# Fitting a helical minibinder to the strands of a phage Gp138 domain

A β-sheet surface poses a mixed chemical problem. Its nonpolar side chains favor being covered, while any polar group buried with them needs a hydrogen-bonding partner to replace water. Here the surface belonged to a phage protein Gp138 N-terminal domain-containing protein, and the binder was a helical protein of 74 residues. All structures and binding effects described here were computed, and none was measured.

Target sequence: MIELSYMIIDEMGTDKDEAGAVMSATAHCEHEENTQCVLHLPPELRPNQCDIKRGARVLGAFDTDNGVGVALVGLEGAFWGYRVNGSKGLSVEKDVKVGGALSVTGDVSGKAGASFVKDVKTKGDFKSPTVSLNTHTHPTPSGTSGAPIPTPTGA

Starting binder: MTNKEVIEKLIEALEPGTPEGPKNVMETVAEAAKEGIISEKDAKLGFRNFYLAYPENREDLEKIMGIKYKDVLQ

Modelled complex:
Amino acid sequence: MIELSYMIIDEMGTDKDEAGAVMSATAHCEHEENTQCVLHLPPELRPNQCDIKRGARVLGAFDTDNGVGVALVGLEGAFWGYRVNGSKGLSVEKDVKVGGALSVTGDVSGKAGASFVKDVKTKGDFKSPTVSLNTHTHPTPSGTSGAPIPTPTGA
Amino acid sequence: MTNKEVIEKLIEALEPGTPEGPKNVMETVAEAAKEGIISEKDAKLGFRNFYLAYPENREDLEKIMGIKYKDVLQ
Repeated sequence: MIELSYMIIDEMGTDKDEAGAVMSATAHCEHEENTQCVLHLPPELRPNQCDIKRGARVLGAFDTDNGVGVALVGLEGAFWGYRVNGSKGLSVEKDVKVGGALSVTGDVSGKAGASFVKDVKTKGDFKSPTVSLNTHTHPTPSGTSGAPIPTPTGA
Repeated sequence: MTNKEVIEKLIEALEPGTPEGPKNVMETVAEAAKEGIISEKDAKLGFRNFYLAYPENREDLEKIMGIKYKDVLQ
């Protein structure tokens, strides 16, 4: 018998799709904890796109005779959100717009300029090929200047 | 048709993301909500996730559910 039911994810499976995302999970019916089934996860409910884990709630179609089924839509704890968790990373040929913060743990490199409305801060230095903000010098009437001296921000 | 064959057809309809799959799932959700098998709140939650995941189907999904995405955002 195929039953449409609220289901709770018990454990993510081990089978992976071509993107390396887990594509199945074990689950039980919310109204009957002793049920057990293996749910196929459609692409939008896999961990590379969705915050699905133990305790997530889904609507599923469940074959009670064979203990298998398919998750149809994600509910609490199974919200769709774009993630890239594969070894290939992300490549974008067009623009990227970020409405919130951007945090990068590695290097950022670009071949064009950058523009910022607010201050840019670093614990290190800002450098060009020929000039360092921290250590540059310049000519004076009496010779070459010393390196910049930190100015107190004041109070 | 056997239960196994029904499940296999549902899996095929969702892999590799055929155009009919999302619409068929959403029709099932809409009918389940109409029959009281699932709550309207849960149907809207499922619609939100599906709407975001399948941008090519957005107008059809709104028609099937009879709601607009803006009305789900609160």

Every mutation was made in the binder, and each mutant was compared with the working design, the best sequence up to that point.

## 1. M26→R

What M26→R did, basically, was leave predicted binding as it was. In helix 2, methionine had only grazed target V73, and arginine found no lasting partner. Elsewhere, binder T28 gained a contact with target L72 while binder F50 lost one with target V73. Position 26 seemed peripheral enough to tolerate a charge, and the working design was unchanged.

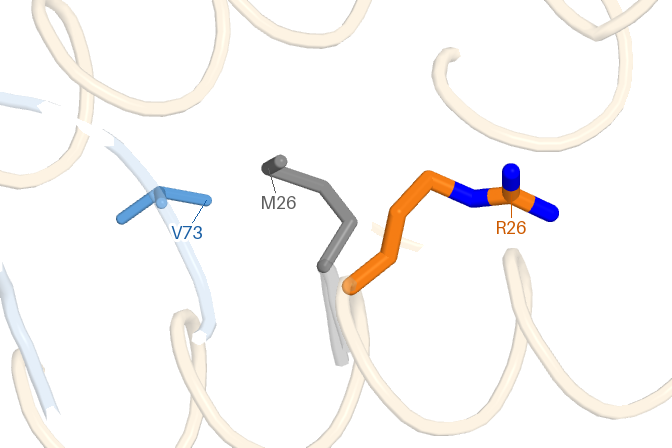
M26→R near target V73, with the old side chain gray, the new one orange and target residues blue. Dashes in these pictures mark polar contacts in a single prediction; the description keeps to bonds found in a majority of the models.

## 2. N49→R and Y54→F

With N49→R and Y54→F introduced, the predicted affinity fell. N49, in helix 3, had hydrogen-bonded to the target backbone at G74, A78 and W80 and rested against F79 and W80. Y54, in the following loop, had hydrogen-bonded to target E44. Arginine may have been too long for the first site, and phenylalanine lacked the hydroxyl for the second. The mutant could not be placed reliably, and the blame could not be apportioned. Neither mutation was kept.

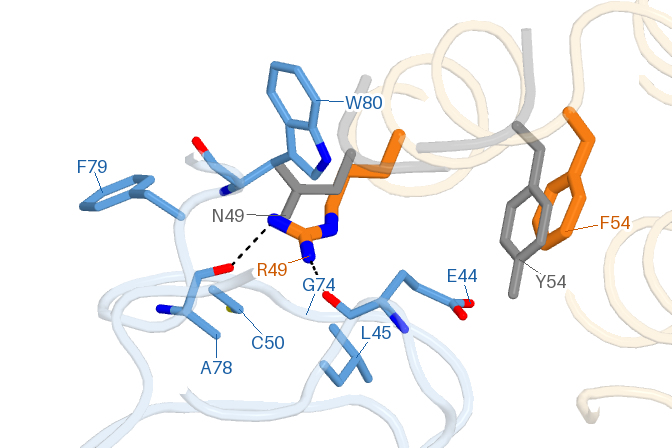
N49→R and Y54→F, with target E44, G74, A78, F79 and W80.

## 3. M26→P and V29→I

The mutant carrying M26→P and V29→I was predicted to underperform the working design. Both positions lay in helix 2 beside target V73, which V29 pressed against and M26 merely brushed. No dependable pose emerged. Since arginine had been tolerated at 26, proline's disruption of helical hydrogen bonding was a likelier cause than the loss of methionine, although crowding by isoleucine remained possible. Both were discarded.

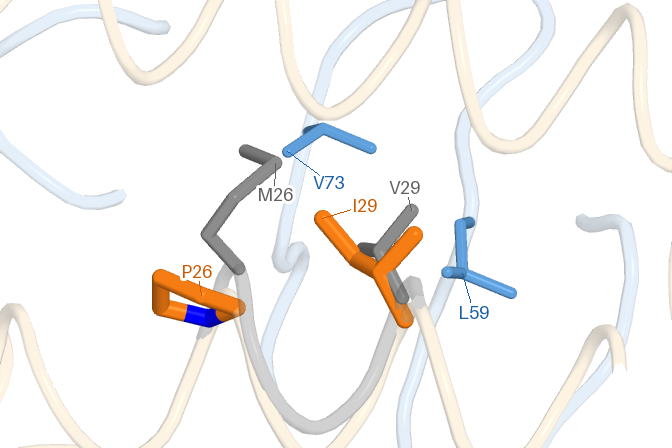
M26→P and V29→I, with target L59 and V73.

## 4. R48→K

With R48→K, the modelled association seemed to hold. This helix 3 arginine had lain at the fringe of target F79 and W80, and lysine kept the charge without making a steady contact. Neighboring binder N49 lost its hydrogen bonds to the backbone of target A78 and W80 at no evident cost. Arginine was retained.

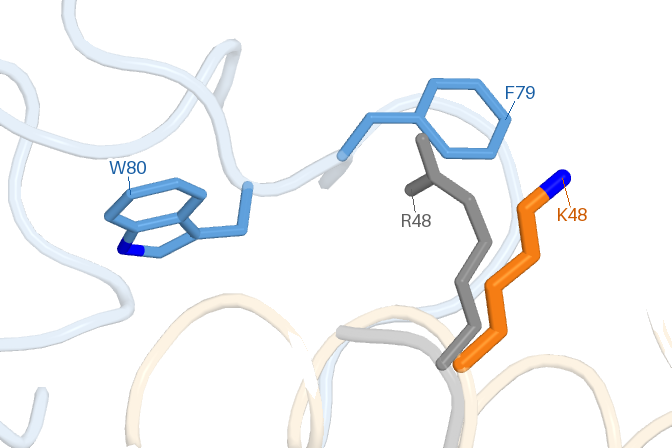
R48→K beside target F79 and W80.

## 5. K41→N

K41→N stood level with the working design in predicted binding. Neither side chain engaged the target consistently from this helix 3 position, so the positive charge appeared dispensable. The bond from binder N49 to the backbone of target W80 again disappeared without penalty. The mutation was not adopted.

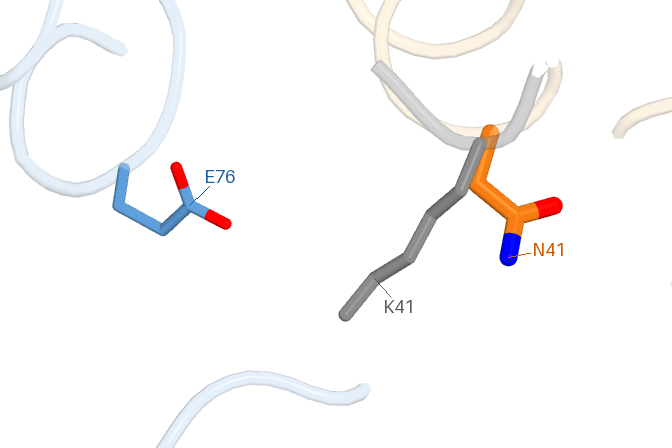
K41→N, with target E76.

## 6. I38→Q

The effect of I38→Q was to reduce predicted binding. From the loop before helix 3, isoleucine had covered target Y6 and L59. The mutant's placement was uncertain, but a polar amide would plausibly be a poor substitute for branched hydrocarbon against an aromatic ring and a leucine. Isoleucine stayed.

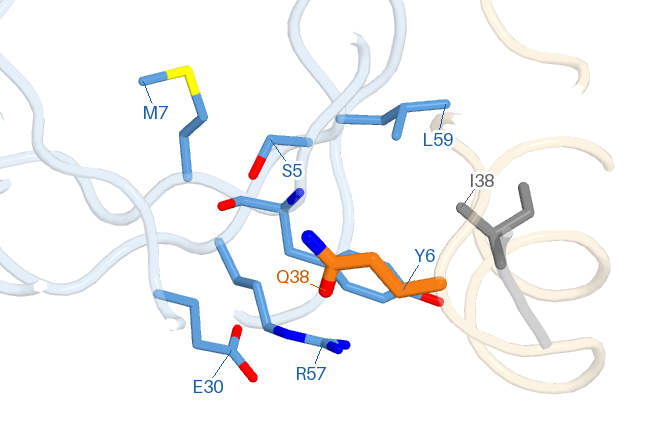
I38→Q, laid onto the earlier design's pose, with target Y6, R57 and L59.

## 7. N3→W and L10→I

When N3→W and L10→I were introduced, the computed affinity fell sharply. In helix 1, N3 had nestled against target M1, I2 and D63 and hydrogen-bonded to D63 and D65, while L10 rested on target V70. No trustworthy complex was obtained. A bulky indole could hardly have reproduced the small amide's bonds, but this pair alone could not separate the two effects. It was set aside.

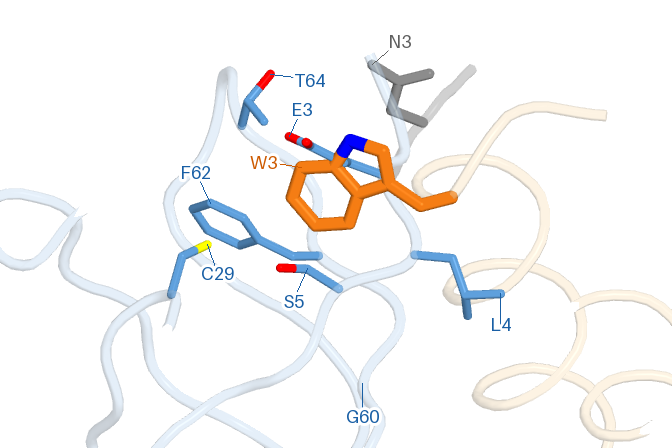
N3→W, laid onto the earlier design's pose, with target E3, L4, F62 and T64.

## 8. L52→I

The L52→I mutant fell short of the working design in predicted binding. Leucine in helix 3 had leaned on the ring of target W80. Isoleucine is equally nonpolar, but its branch next to the backbone may have suited the helix or the ring less well. Without a reliable pose the cause remained open, and leucine was kept.

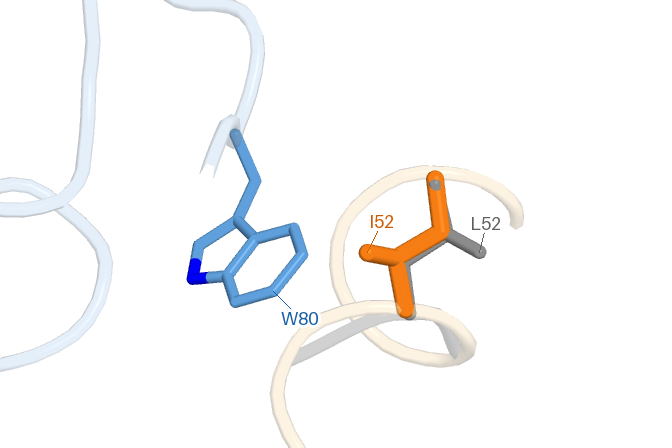
L52→I, laid onto the earlier design's pose, beside target W80.

## 9. I7→K and I11→A

With I7→K and I11→A, the predicted association seemed to deteriorate greatly. One turn apart in helix 1, I7 had covered target I2 and G69, and I11 target H40 and V70. The mutant had no well-defined binding position. Lysine probably brought a charge into a nonpolar seam and alanine probably left a gap, though their separate costs were unknown. Both isoleucines remained.

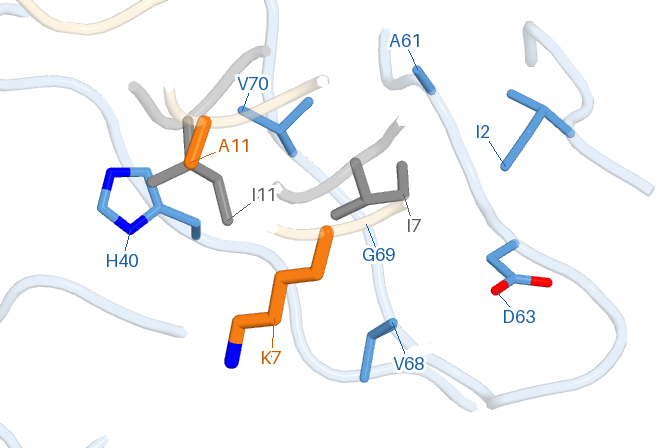
I7→K and I11→A, laid onto the earlier design's pose, with target I2, H40, G69 and V70.

## 10. F50→L and A53→V

Set against the working design, F50→L with A53→V matched it in predicted binding. In helix 3, leucine preserved phenylalanine's contact with target V73 but not with E44, and valine touched target E44 and W80 as alanine had. Binder N49 lost its bond to the backbone of target A78. The pair of nonpolar replacements was apparently tolerated, but it was not carried forward.

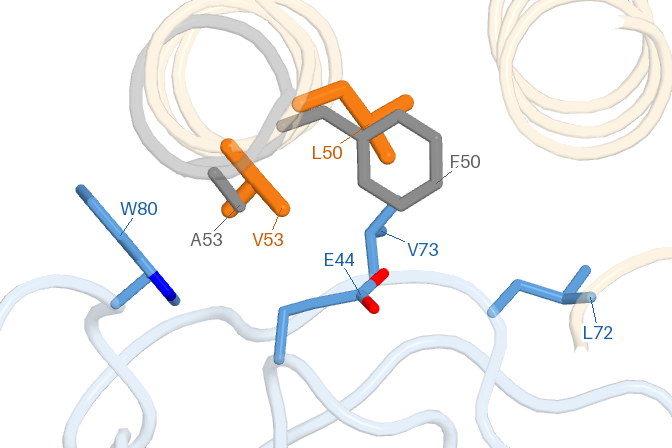
F50→L and A53→V, with target E44, L72, V73 and W80.

## 11. L14→V

In essence, L14→V left predicted binding where it was. Both residues reached target P42 from the end of helix 1, suggesting that this contact did not need the full length of leucine. The working design stayed the same.

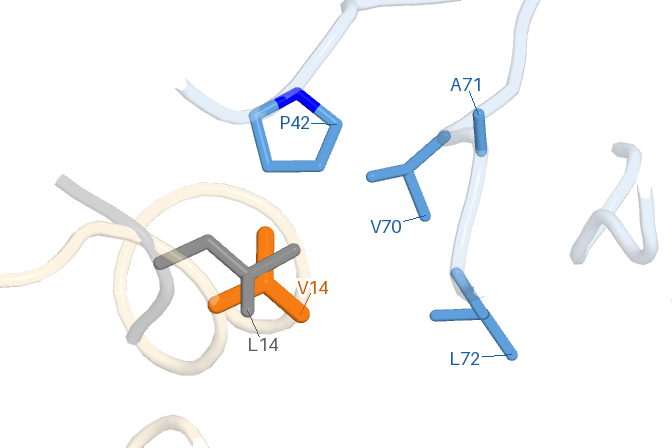
L14→V, with target P42, V70 and L72.

## 12. L10→I

With L10→I alone, the predicted affinity rose, and the mutant became the working design. Isoleucine in helix 1 lay against target V70 just as leucine had, so the contacts did not explain the gain; a subtly better fit was one possibility. The result also pointed to N3→W as the damaging mutation in mutant 7.

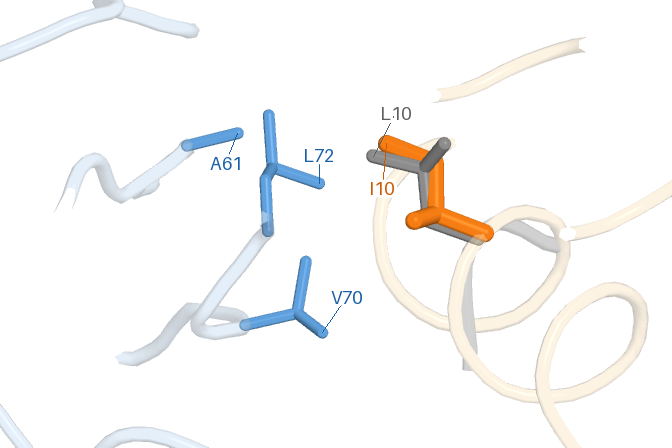
L10→I, with target A61, V70 and L72.

## 13. I10→L and N49→T

The mutant combining I10→L and N49→T was predicted to outperform the working design by a wide margin, and replaced it. The binder shifted on the target. Asparagine at 49 had reached toward the backbone of target G74, A78 and W80; threonine instead hydrogen-bonded to target Y6 and packed against Y6, L59 and V73. Its hydroxyl and methyl group seemed well matched to a nonpolar patch with one polar partner.

The restored L10 touched target L72 as well as V70, and binder L14 also reached L72. Binder I37 settled against target I2, forming a hydrogen bond between the two backbones. In exchange, binder E15 lost its hydrogen bond to target H40 and its salt bridge to R46, and binder T28 left target L4.

Because position 10 had reverted, this mutant differed from the start only by N49→T. Its large predicted advantage over the start could therefore be assigned to threonine.

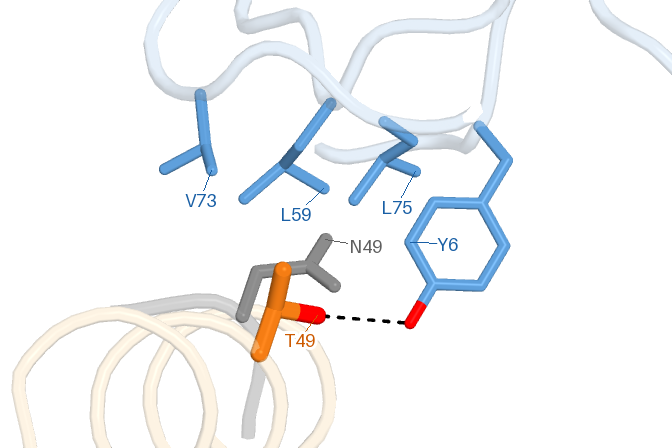
N49→T, with the old binder laid onto the new pose, beside target Y6, L59, V73 and L75.

## 14. R48→K

With R48→K in the shifted complex, the predicted association appeared to hold. Arginine in helix 3 now skimmed target Y6, and lysine made no persistent contact. Position 48 looked marginal in both poses, and the mutation was not kept.

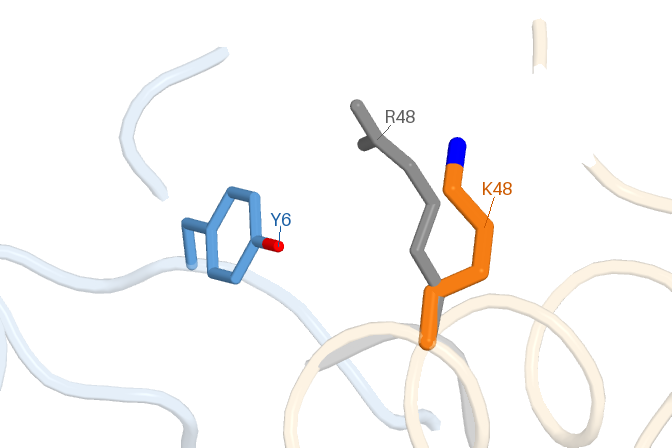
R48→K beside target Y6.

## 15. I37→V

I37→V was on a par with the working design in computed binding. Valine preserved this loop's packing and backbone hydrogen bond with target I2, as might be expected of a bond that uses no side-chain atoms. Binder N3 gained a bond to the backbone of target M1, and binder D42 no longer lay close to the like charge of target E3. Neither brought a net gain, so isoleucine remained.

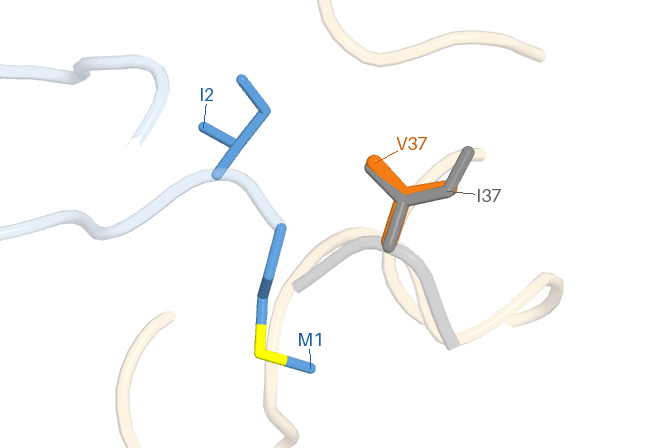
I37→V, with target M1 and I2.

## 16. D42→A

D42→A made essentially no difference to predicted binding. Aspartate in helix 3 had packed against target E3 and L4 and hydrogen-bonded to the L4 backbone, at the price of placing its negative charge near E3. Alanine kept only the packing on L4. The lost bond and the relieved repulsion may have cancelled, and aspartate was retained.

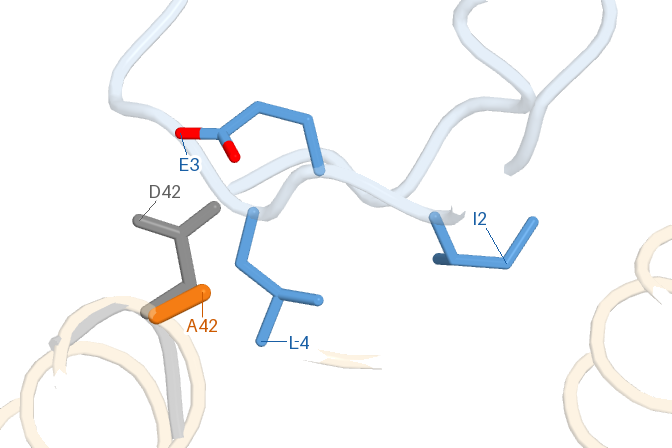
D42→A, with target I2, E3 and L4.

## 17. S39→A

With S39→A introduced, the predicted affinity held steady. This loop serine had made glancing contact with target M1 and I2, and alanine just brushed I2. Binder N3 picked up a bond to the backbone of target M1. The serine hydroxyl seemed to contribute little, and the working design did not change.

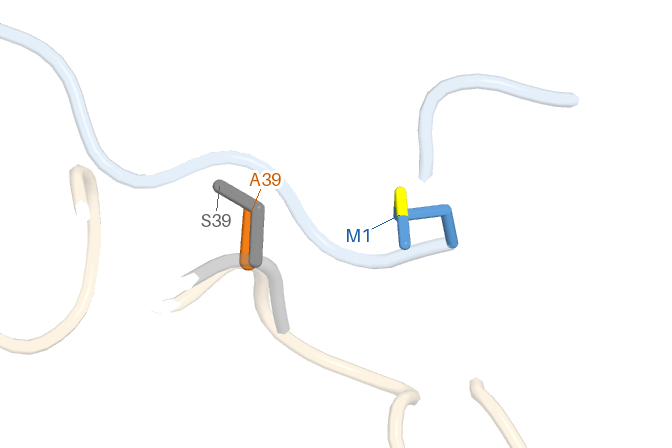
S39→A near target M1.

## 18. L14→A

The L14→A mutant was predicted to perform like the working design. Alanine in helix 1 still touched target P42, but binder positions 10 and 14 both lost target L72, and binder P16 lost target P43. Meanwhile binder E15 regained its hydrogen bond to target H40, its packing on P43 and its salt bridge to R46. These contacts may have offset the lost nonpolar ones. Leucine was kept.

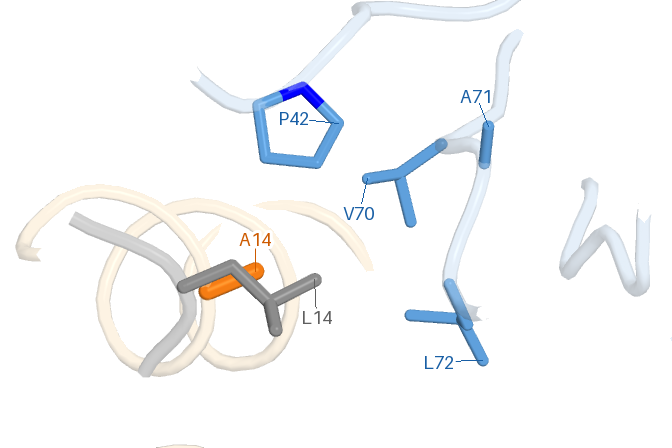
L14→A, with target P42, V70 and L72.

## The final design and what the target favored

The best design was mutant 13, which carried N49→T as its only change. It had a confidently modelled interface and was predicted to bind far better than the start.

Final binder: MTNKEVIEKLIEALEPGTPEGPKNVMETVAEAAKEGIISEKDAKLGFRTFYLAYPENREDLEKIMGIKYKDVLQ

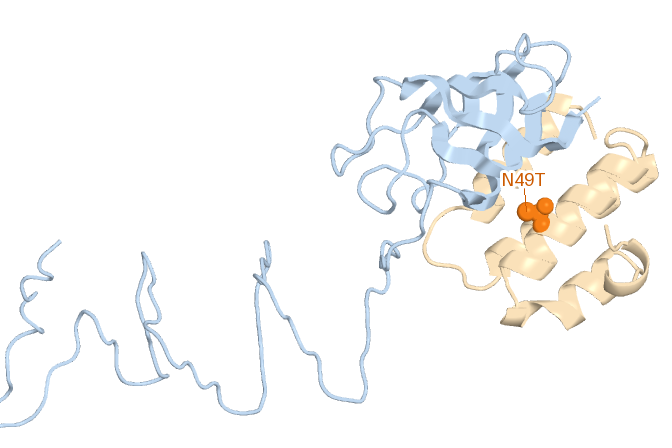
The final complex, with the target pale blue, the binder pale orange and the side chain that differs from the start shown as orange spheres.

The predictions favored nonpolar coverage of the target's strands, with a few well-placed hydrogen bonds. In helix 1, binder V6, I7, L10 and I11 covered target I2, G69, V70 and L72, while the small amide of N3 bonded to target D63. In the loop, binder I37 or valine paired its backbone with target I2, and binder I38 covered target I2 and L4. In helix 3, binder L45, T49 and F50 shared the patch formed by target Y6, L59, L72 and V73. The clearest preference was for threonine at 49, compact and able both to pack there and to bond to Y6.

Binder positions 14, 39, 41, 42 and 48 tolerated the smaller residues tried. In the starting pose, the predictions disfavored glutamine at 38, isoleucine at 52 and, by inference, tryptophan at 3. They also disfavored three pairs whose members were never tested singly: R49 with F54, P26 with I29, and K7 with A11. On this evidence, they favored keeping the helices intact, the nonpolar contacts filled and uncharged, and the polar anchors small.